Q: The target is a bacterial transcription activator effector binding domain-containing protein from Actinomycetes, and the design is a 93-residue minibinder.

Target: MTTSRDDASAPGAHTPVAAASGLVLVEKGLFRLSDPQAGPLRPAPDPTEDTPVTTGSGPDLALFLSALEDADVWAVLELWAGPAPEPEGPWEVRVSHVVEVTGPDVALVSGVSALGTECVLPVPAGAYTLEARCRGRAAAREAFHTWLAAEDDDADSEPPTGLEHWHLRLHTAGPGPHPEIGEPPTR

Starting binder: MKATVSISPSPDGKILRIVVLPEGYNQSLVAAYRLTEDGDYEAKVYPSPAQVAPDGRPIEDPEEFIRWSREAREVLAEFSREEIIRRLEEAAR

In silico complex, binder last:
């Protein structure tokens, strides 16, 4: 990219503005993208297997349905101001929604306790495209069923964790769909 | 293996933040404490971007995260309940 990384006085062209990652504990198969300062306007509908990501306005910007009811998921949450490289797939879930953020922070939140806030990302108020991608759903289900069937004959005596990966990106909202228009400059 | 620790109250004095940044990473573990009415505290502990080290490396996978989190939480555990309450009371003035 640059000649060397020594002169990185203008970072962010190839990295997110902010990112955080962590294991997120789910309960009853749900975790949330929370905007805690937002007032309740339109709650997100409950997600389903066919619609595993739903969005709304208010403190729950998005609800996510995990593959397993009570297993940690690995989550990466990123804020992008410019173009982002396509994350390596394949993806079992790939959806996009426009969300309105009140800010100044959003968080991934488990349904277990207030101590279960898992990732906090500074996000200024505004409209964003939330791109949600998930993989490892089938593998997590298979591993869990194998673990349940095991009779203490393997190193997998612990339940599997972190096999379901969620990659979540908030992009500042552009003027339109990506193929034609990237930004609203006076061209 | 080493970590930078910063401790600061919020401007309104109602939250005490202890931020642990393990060396080399672009992500900190933040503990945000608030006094409860019964004289104890509530805590939220979460990863957050490290603004002071934006060029540090990300945490790439769950096994690395478990180790990172354990190390950072061991640093947080050096702060006793009594010390946290004392700092919260001082911040509230």
């Amino acid at each position: 990219m640059t000649t060397s990384r020594d002169d990185a006085s203008a970072p962010g062209a190839h990295t997110p503005v902010a990112a955080a990652s962590g294991l997120v504990l789910v309960e009853k198969g749900l975790f949330r993208l929370s905007d805690p300062q937002a007032g309740p306007l339109r709650p997100a509908p409950d997600p389903t297997e066919d619609t595993p990501v739903t969005t709304g306005s208010g403190p729950d910007l998005a609800l996510f349905l995990s593959a397993l009811e009570d297993a940690d998921v690995w989550a990466v949450l990123e804020l992008w101001a410019g173009p982002a490289p396509e994350p390596e797939g394949p993806w079992e879930v790939r959806v996009s929604h426009v969300v309105e953020v009140t800010g100044p922070d959003v968080a991934l939140v488990s349904g277990v306790s207030a101590l279960g806030t898992e990732c906090v990302l500074p996000v200024p108020a505004g409209a964003y495209t939330l791109e949600a991608r998930c993989r490892g759903r089938a593998a997590a289900r298979e591993a869990f069923h194998t673990w349940l069937a095991a009779e203490d004959d393997d190193a997998d005596s612990e339940p599997p964790t972190g096999l379901e990966h969620w990659h979540l990106r908030l992009h500042t909202a552009g003027p339109g769909p990506h193929p034609e228009i990237g930004e609203p400059p006076t061209r | 293996m080493k970590a930078t620790v910063s401790i600061s109250p919020s401007p309104d004095g109602k939250i005490l933040r202890i931020v642990v940044l393990p060396e080399g990473y672009n992500q900190s573990l933040v503990a945000a404490y608030r006094l409860t009415e019964d004289g104890d505290y509530e805590a939220k502990v979460y990863p957050s971007p490290a603004q002071v080290a934006p060029d540090g490396r990300p945490i790439e996978d769950p096994e690395e995260f478990i180790r990172w989190s354990r190390e950072a939480r061991e640093v947080l555990a050096e702060f006793s309940r009594e010390e946290i309450i004392r700092r919260l009371e001082e911040a509230a003035r």

How does the binder sit?

A: Every structure and binding effect here is predicted from computer models, not measured. The binder's fourth strand, Tyr46 to Pro49, runs along target residues 118 to 122, with backbone hydrogen bonding to Val120. From the third strand, Gln27 hydrogen-bonds to the target's Ser21. Ile59 in a loop and Pro62, Phe65 and Ile66 in the first helix cover the target's Leu23 and Trp74. This design is the parent sequence until a variant outranks it.

Q: Binder Pro47 lies against the target's Glu118 and Cys119. Suppose P47E were present. Would binding be poorer?

A: Yes, it is predicted to be poorer, and no reliable pose emerges. Glutamate may be too long here, and its charge could repel Glu118.

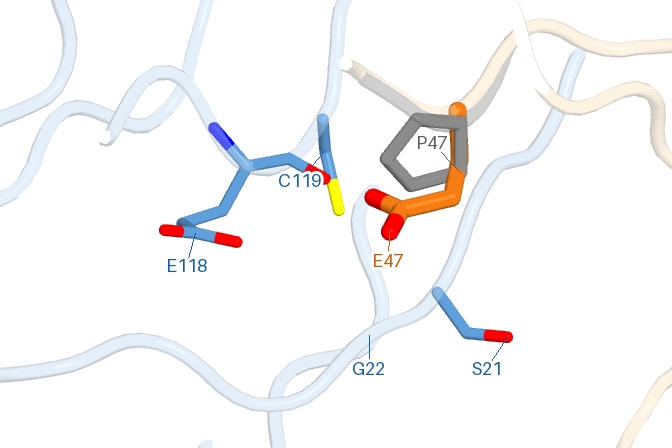
P47E overlaid on the parent's pose near target Glu118 and Cys119, with the old side chain gray, the new one orange and target residues blue. In every panel, a dashed line is a polar contact in that particular model; the discussion ignores those that don't recur across predictions.

Q: Binder Phe65 rests on the target's Gly22, Leu23 and Trp74. Would F65W beat the parent sequence?

A: Probably not; it is expected to fall short. Its placement is uncertain, perhaps because the larger ring does not fit.

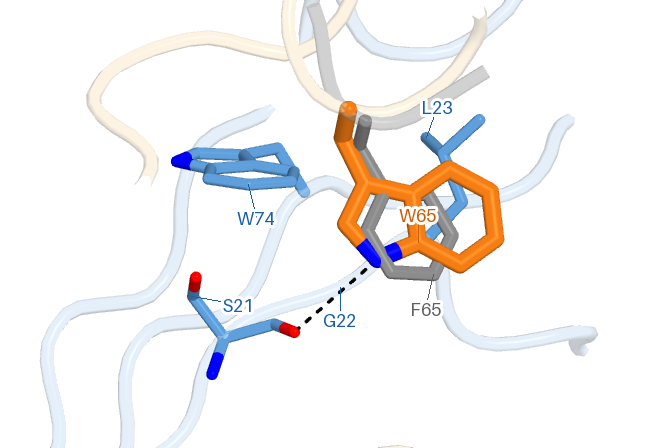
F65W beside target Gly22, Leu23 and Trp74.

Q: Binder Pro49 contacts the target's Ala18, Leu121 and Pro122. Would you expect P49R to loosen the hold?

A: Yes, the modelled hold loosens, with no dependable pose. A charged side chain probably suits this nonpolar patch poorly.

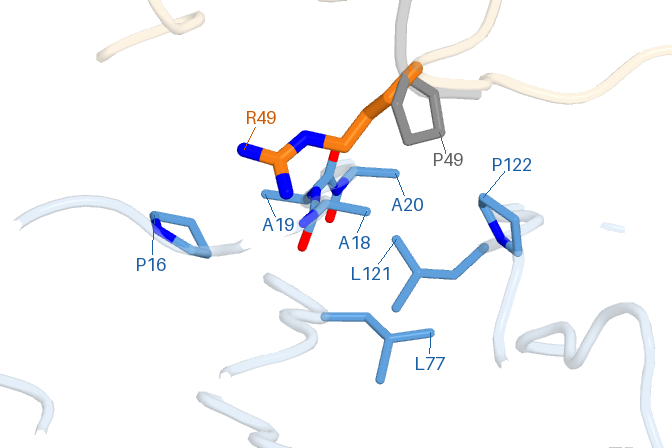
P49R overlaid on the parent's pose near target Ala18, Leu121 and Pro122.

Q: Glu60, in the binder's loop, only grazes the target's Trp74. Is E60W likely to hurt?

A: Yes, it likely hurts. The model cannot settle on a pose, and so faint an original contact does not explain why.

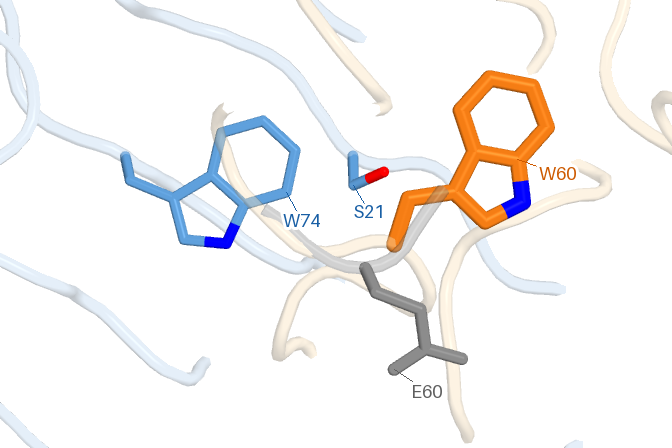
E60W overlaid on the parent's pose near target Ser21 and Trp74.

Q: Binder Pro62 meets the target's Leu23, Trp74 and Gly162. Is P62V harmful to binding?

A: Yes, likely harmful, and the docking becomes doubtful. Proline may both shape the helix and fit this surface in a way branched valine cannot.

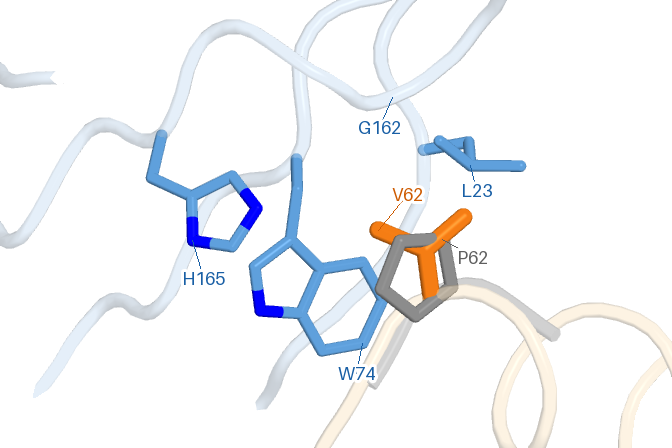
P62V overlaid on the parent's pose near target Leu23, Trp74 and Gly162.

Q: Binder Gln27 touches the target's Ala20 and bonds to Ser21, while Pro47 adjoins Glu118 and Cys119. Does Q27A with P47Y weaken or strengthen the association?

A: The pair is predicted to weaken it, leaving no trustworthy pose. Alanine cannot make glutamine's side-chain hydrogen bonds and tyrosine may crowd the strand, but their effects cannot be separated.

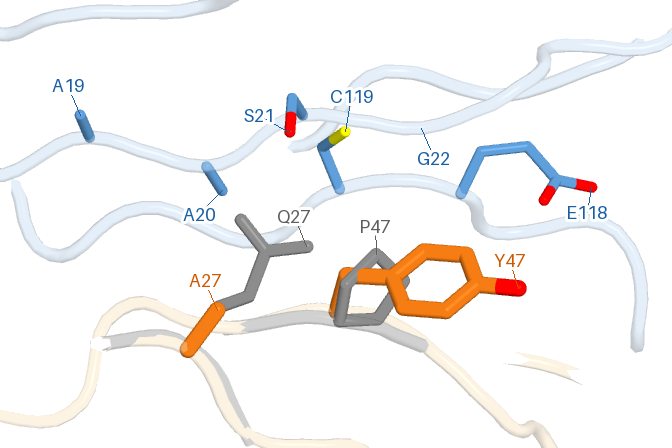
Q27A and P47Y overlaid on the parent's pose near target Ala20, Ser21, Glu118 and Cys119.

Q: Suppose E60R replaced the binder glutamate that skims the target's Trp74. Would binding be poorer?

A: No, it is predicted to be better, and E60R joins the parent sequence. Arg60 also just brushes Trp74, so contacts do not explain the gain. Positive charge might suit this acidic target at a distance.

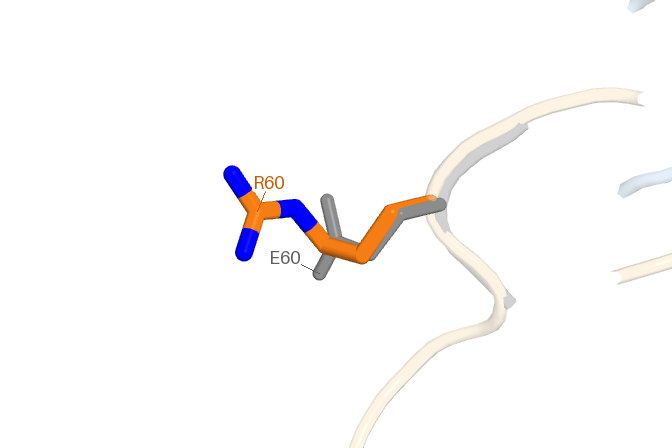
E60R, with no target residue close enough to be drawn.

Q: Would P47S, replacing the binder proline against target Glu118 and Cys119, beat the parent sequence?

A: Most likely yes, by a wide margin, and it is carried forward. Ser47 keeps the backbone pairing with the target's Val120 and hydrogen-bonds to Glu118 and the backbones of Ser21 and Cys119. Binder Gln27 also gains bonding to Ser21. Serine offers a small hydroxyl and the backbone NH that proline lacks, which probably suits this tight, polar spot.

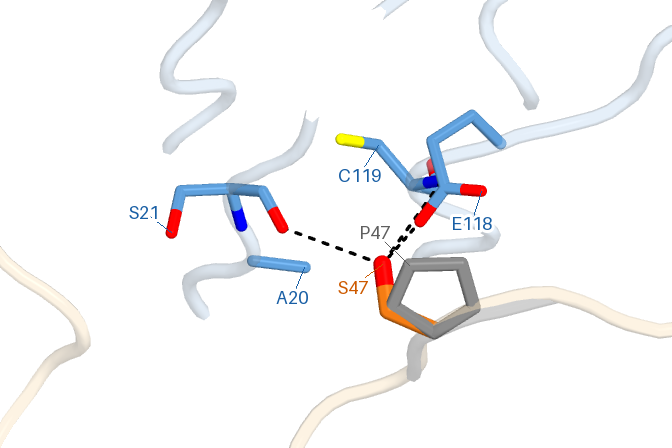
P47S among target Ala20, Ser21, Glu118 and Cys119.

Q: Binder Ser48 hydrogen-bonds to the backbone of target Val120. Would you expect S48K to loosen the hold?

A: Yes, greatly, in the prediction. The binder shifts, leaving Lys48 faintly touching the target's Val26, Glu27 and Asp70. Binder Gln27 loses a bond to Ser21, and Tyr46 leaves Thr117. Lysine probably cannot fit where serine sits.

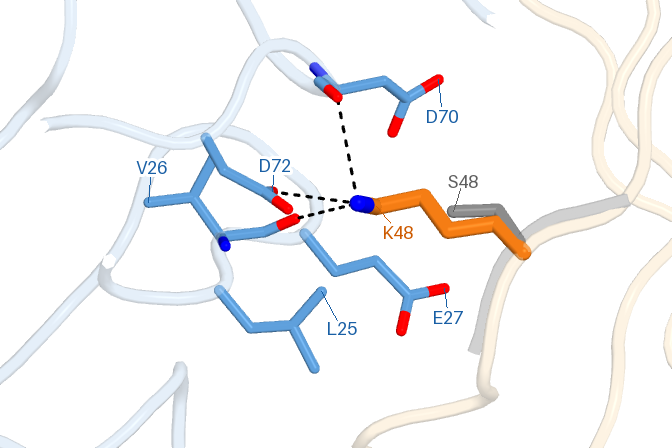
S48K near target Val26, Glu27 and Asp70, with the old binder overlaid on the new pose.

Q: Binder Tyr46 now leans on the target's Thr117 and Val120. Is Y46D likely to hurt?

A: Yes, it likely hurts badly. Asp46 finds no lasting contact and binder Ser48 loses its bond to Val120, although Ile59 gains a backbone bond to target Ser21. The ring's packing probably matters, and aspartate may also repel the target's Glu118.

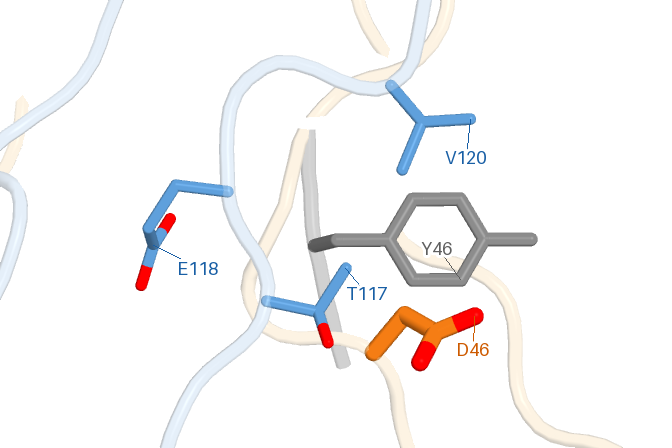
Y46D near target Thr117, Glu118 and Val120.

Q: Binder Gln27 bonds to target Ser21, and Ser47 to Ser21 and residues 118 to 120. Are Q27N and S47V together harmful?

A: Yes, likely very harmful, with no convincing pose. Asparagine has less reach and valine lacks the hydroxyl; either or both could be responsible.

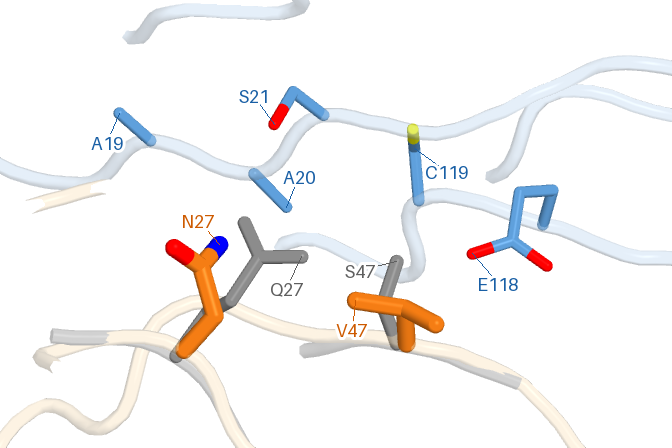
Q27N and S47V overlaid on the parent's pose near target Ser21, Glu118 and Cys119.

Q: Binder Ser48 bonds to target Val120, and Arg60 brushes Trp74. Does S48K with R60Q weaken or strengthen the association?

A: It weakens the predicted association sharply. The binder moves, and Lys48 forms a salt bridge with target Asp72 and bonds to the backbones of Val26 and Asp70. Gln60 makes no stable contact, Ile59 leaves Trp74, and Gln27 loses a bond to Ser21. Since S48K alone also displaces the binder, lysine is the likelier cause.

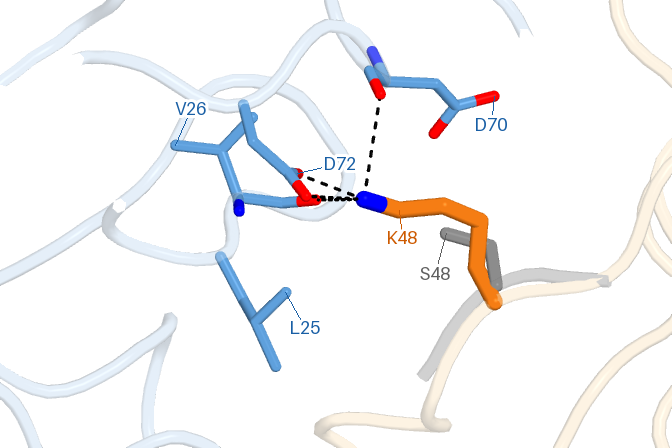
S48K near target Val26, Asp70 and Asp72, with the old binder overlaid on the new pose.

Q: Suppose S48I replaced that same serine bonded to target Val120. Would binding be poorer?

A: Yes, poorer by prediction. Ile48 hardly reaches Val120, though binder Gln27 gains contact with Ala20. As with lysine, a larger side chain without the hydroxyl seems ill suited.

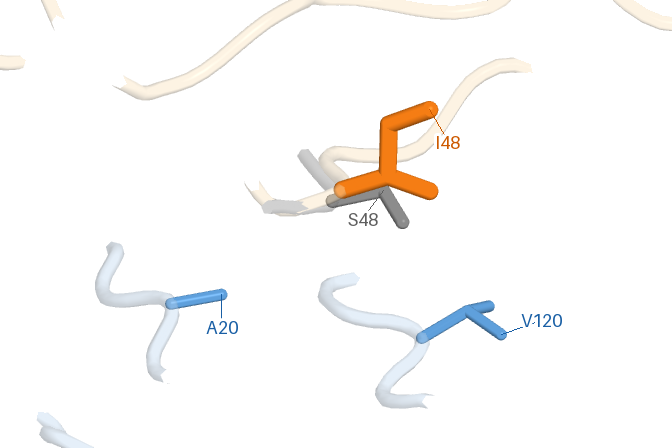
S48I near target Ala20 and Val120.

Q: Would F65H, altering the binder ring on target Gly22, Leu23 and Trp74, beat the parent sequence?

A: Probably not; it is expected to fall far short. His65 keeps Gly22 and Trp74 but loses Leu23, while binder Gln27 picks up Ala20. A smaller, polar ring probably covers this hydrophobic patch less well.

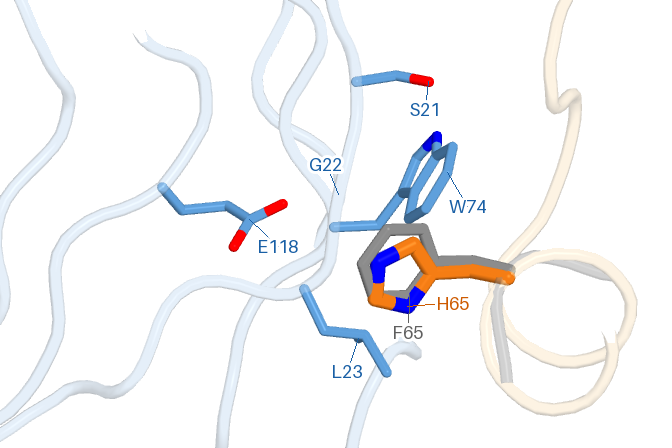
F65H beside target Gly22, Leu23 and Trp74.

Q: Would you expect F65L, on that same patch, to loosen the hold?

A: Yes, the computed hold is much looser, and the pose is unresolved. Taken with tryptophan and histidine, this suggests the site needs phenylalanine's size and flat shape as well as its hydrophobicity.

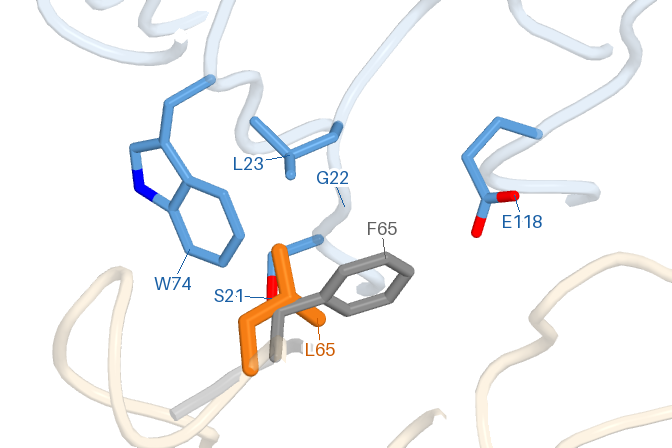
F65L overlaid on the parent's pose near target Gly22, Leu23 and Trp74.

Q: Binder Pro49 now touches target Ala19, Leu121 and Pro122, and Ile66 touches Leu23. Is P49F with I66L likely to hurt?

A: No, the pair is predicted to help, and both are kept. Phe49 adds the target's Ala18 and pairs its backbone with Val120, while Leu66 stays on Leu23. Binder Gln27, Ser48 and Gln51 gain packing on Ala20, Val120 and Pro122 respectively. In exchange, Gln27 and Ser48 give up hydrogen bonding and Ile59 leaves Trp74. Fuller coverage of the nonpolar patch may explain the gain, but neither change is tested alone.

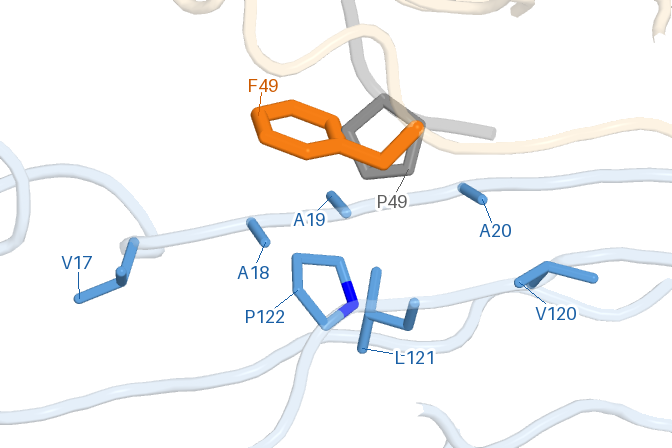
P49F against target Ala18, Ala19, Val120, Leu121 and Pro122.

Q: Which design is best overall?

A: This last one, carrying P47S, P49F, E60R and I66L. Its predicted binding is far better than the start's, and its interface is modelled with confidence.

Final binder: MKATVSISPSPDGKILRIVVLPEGYNQSLVAAYRLTEDGDYEAKVYSSFAQVAPDGRPIRDPEEFLRWSREAREVLAEFSREEIIRRLEEAAR

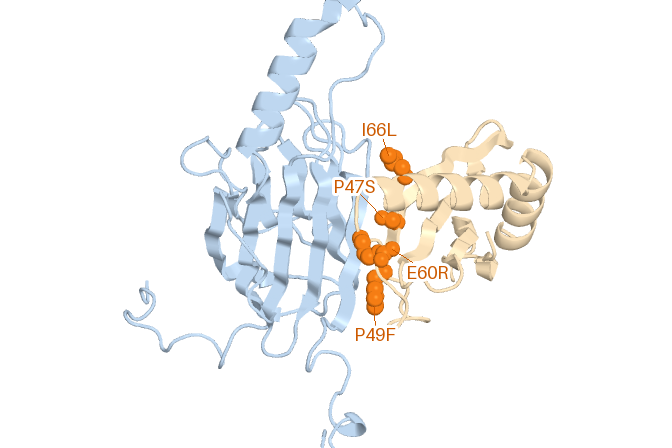
The final complex, with the target pale blue, the binder pale orange and the changed side chains as orange spheres.

Q: What does this target want from a binder?

A: The predictions favor a strand that pairs with the target's Cys119 and Val120. Along it they favor tyrosine packing at binder position 46, small hydroxyl-bearing serines at 47 and 48, and a nonpolar residue at 49, with phenylalanine doing well alongside Leu66. Over the target's Leu23 and Trp74, they favor Pro62 and especially Phe65, with an aliphatic side chain at 66. Gln27 stays by the target's Ser21, though it is never changed alone, and arginine is preferred at 60 for unclear reasons.

They disfavor acidic residues at 46 and 47 near the target's Glu118, larger side chains at 48, arginine at 49, tryptophan at 60, valine at 62, and tryptophan, histidine or leucine at 65.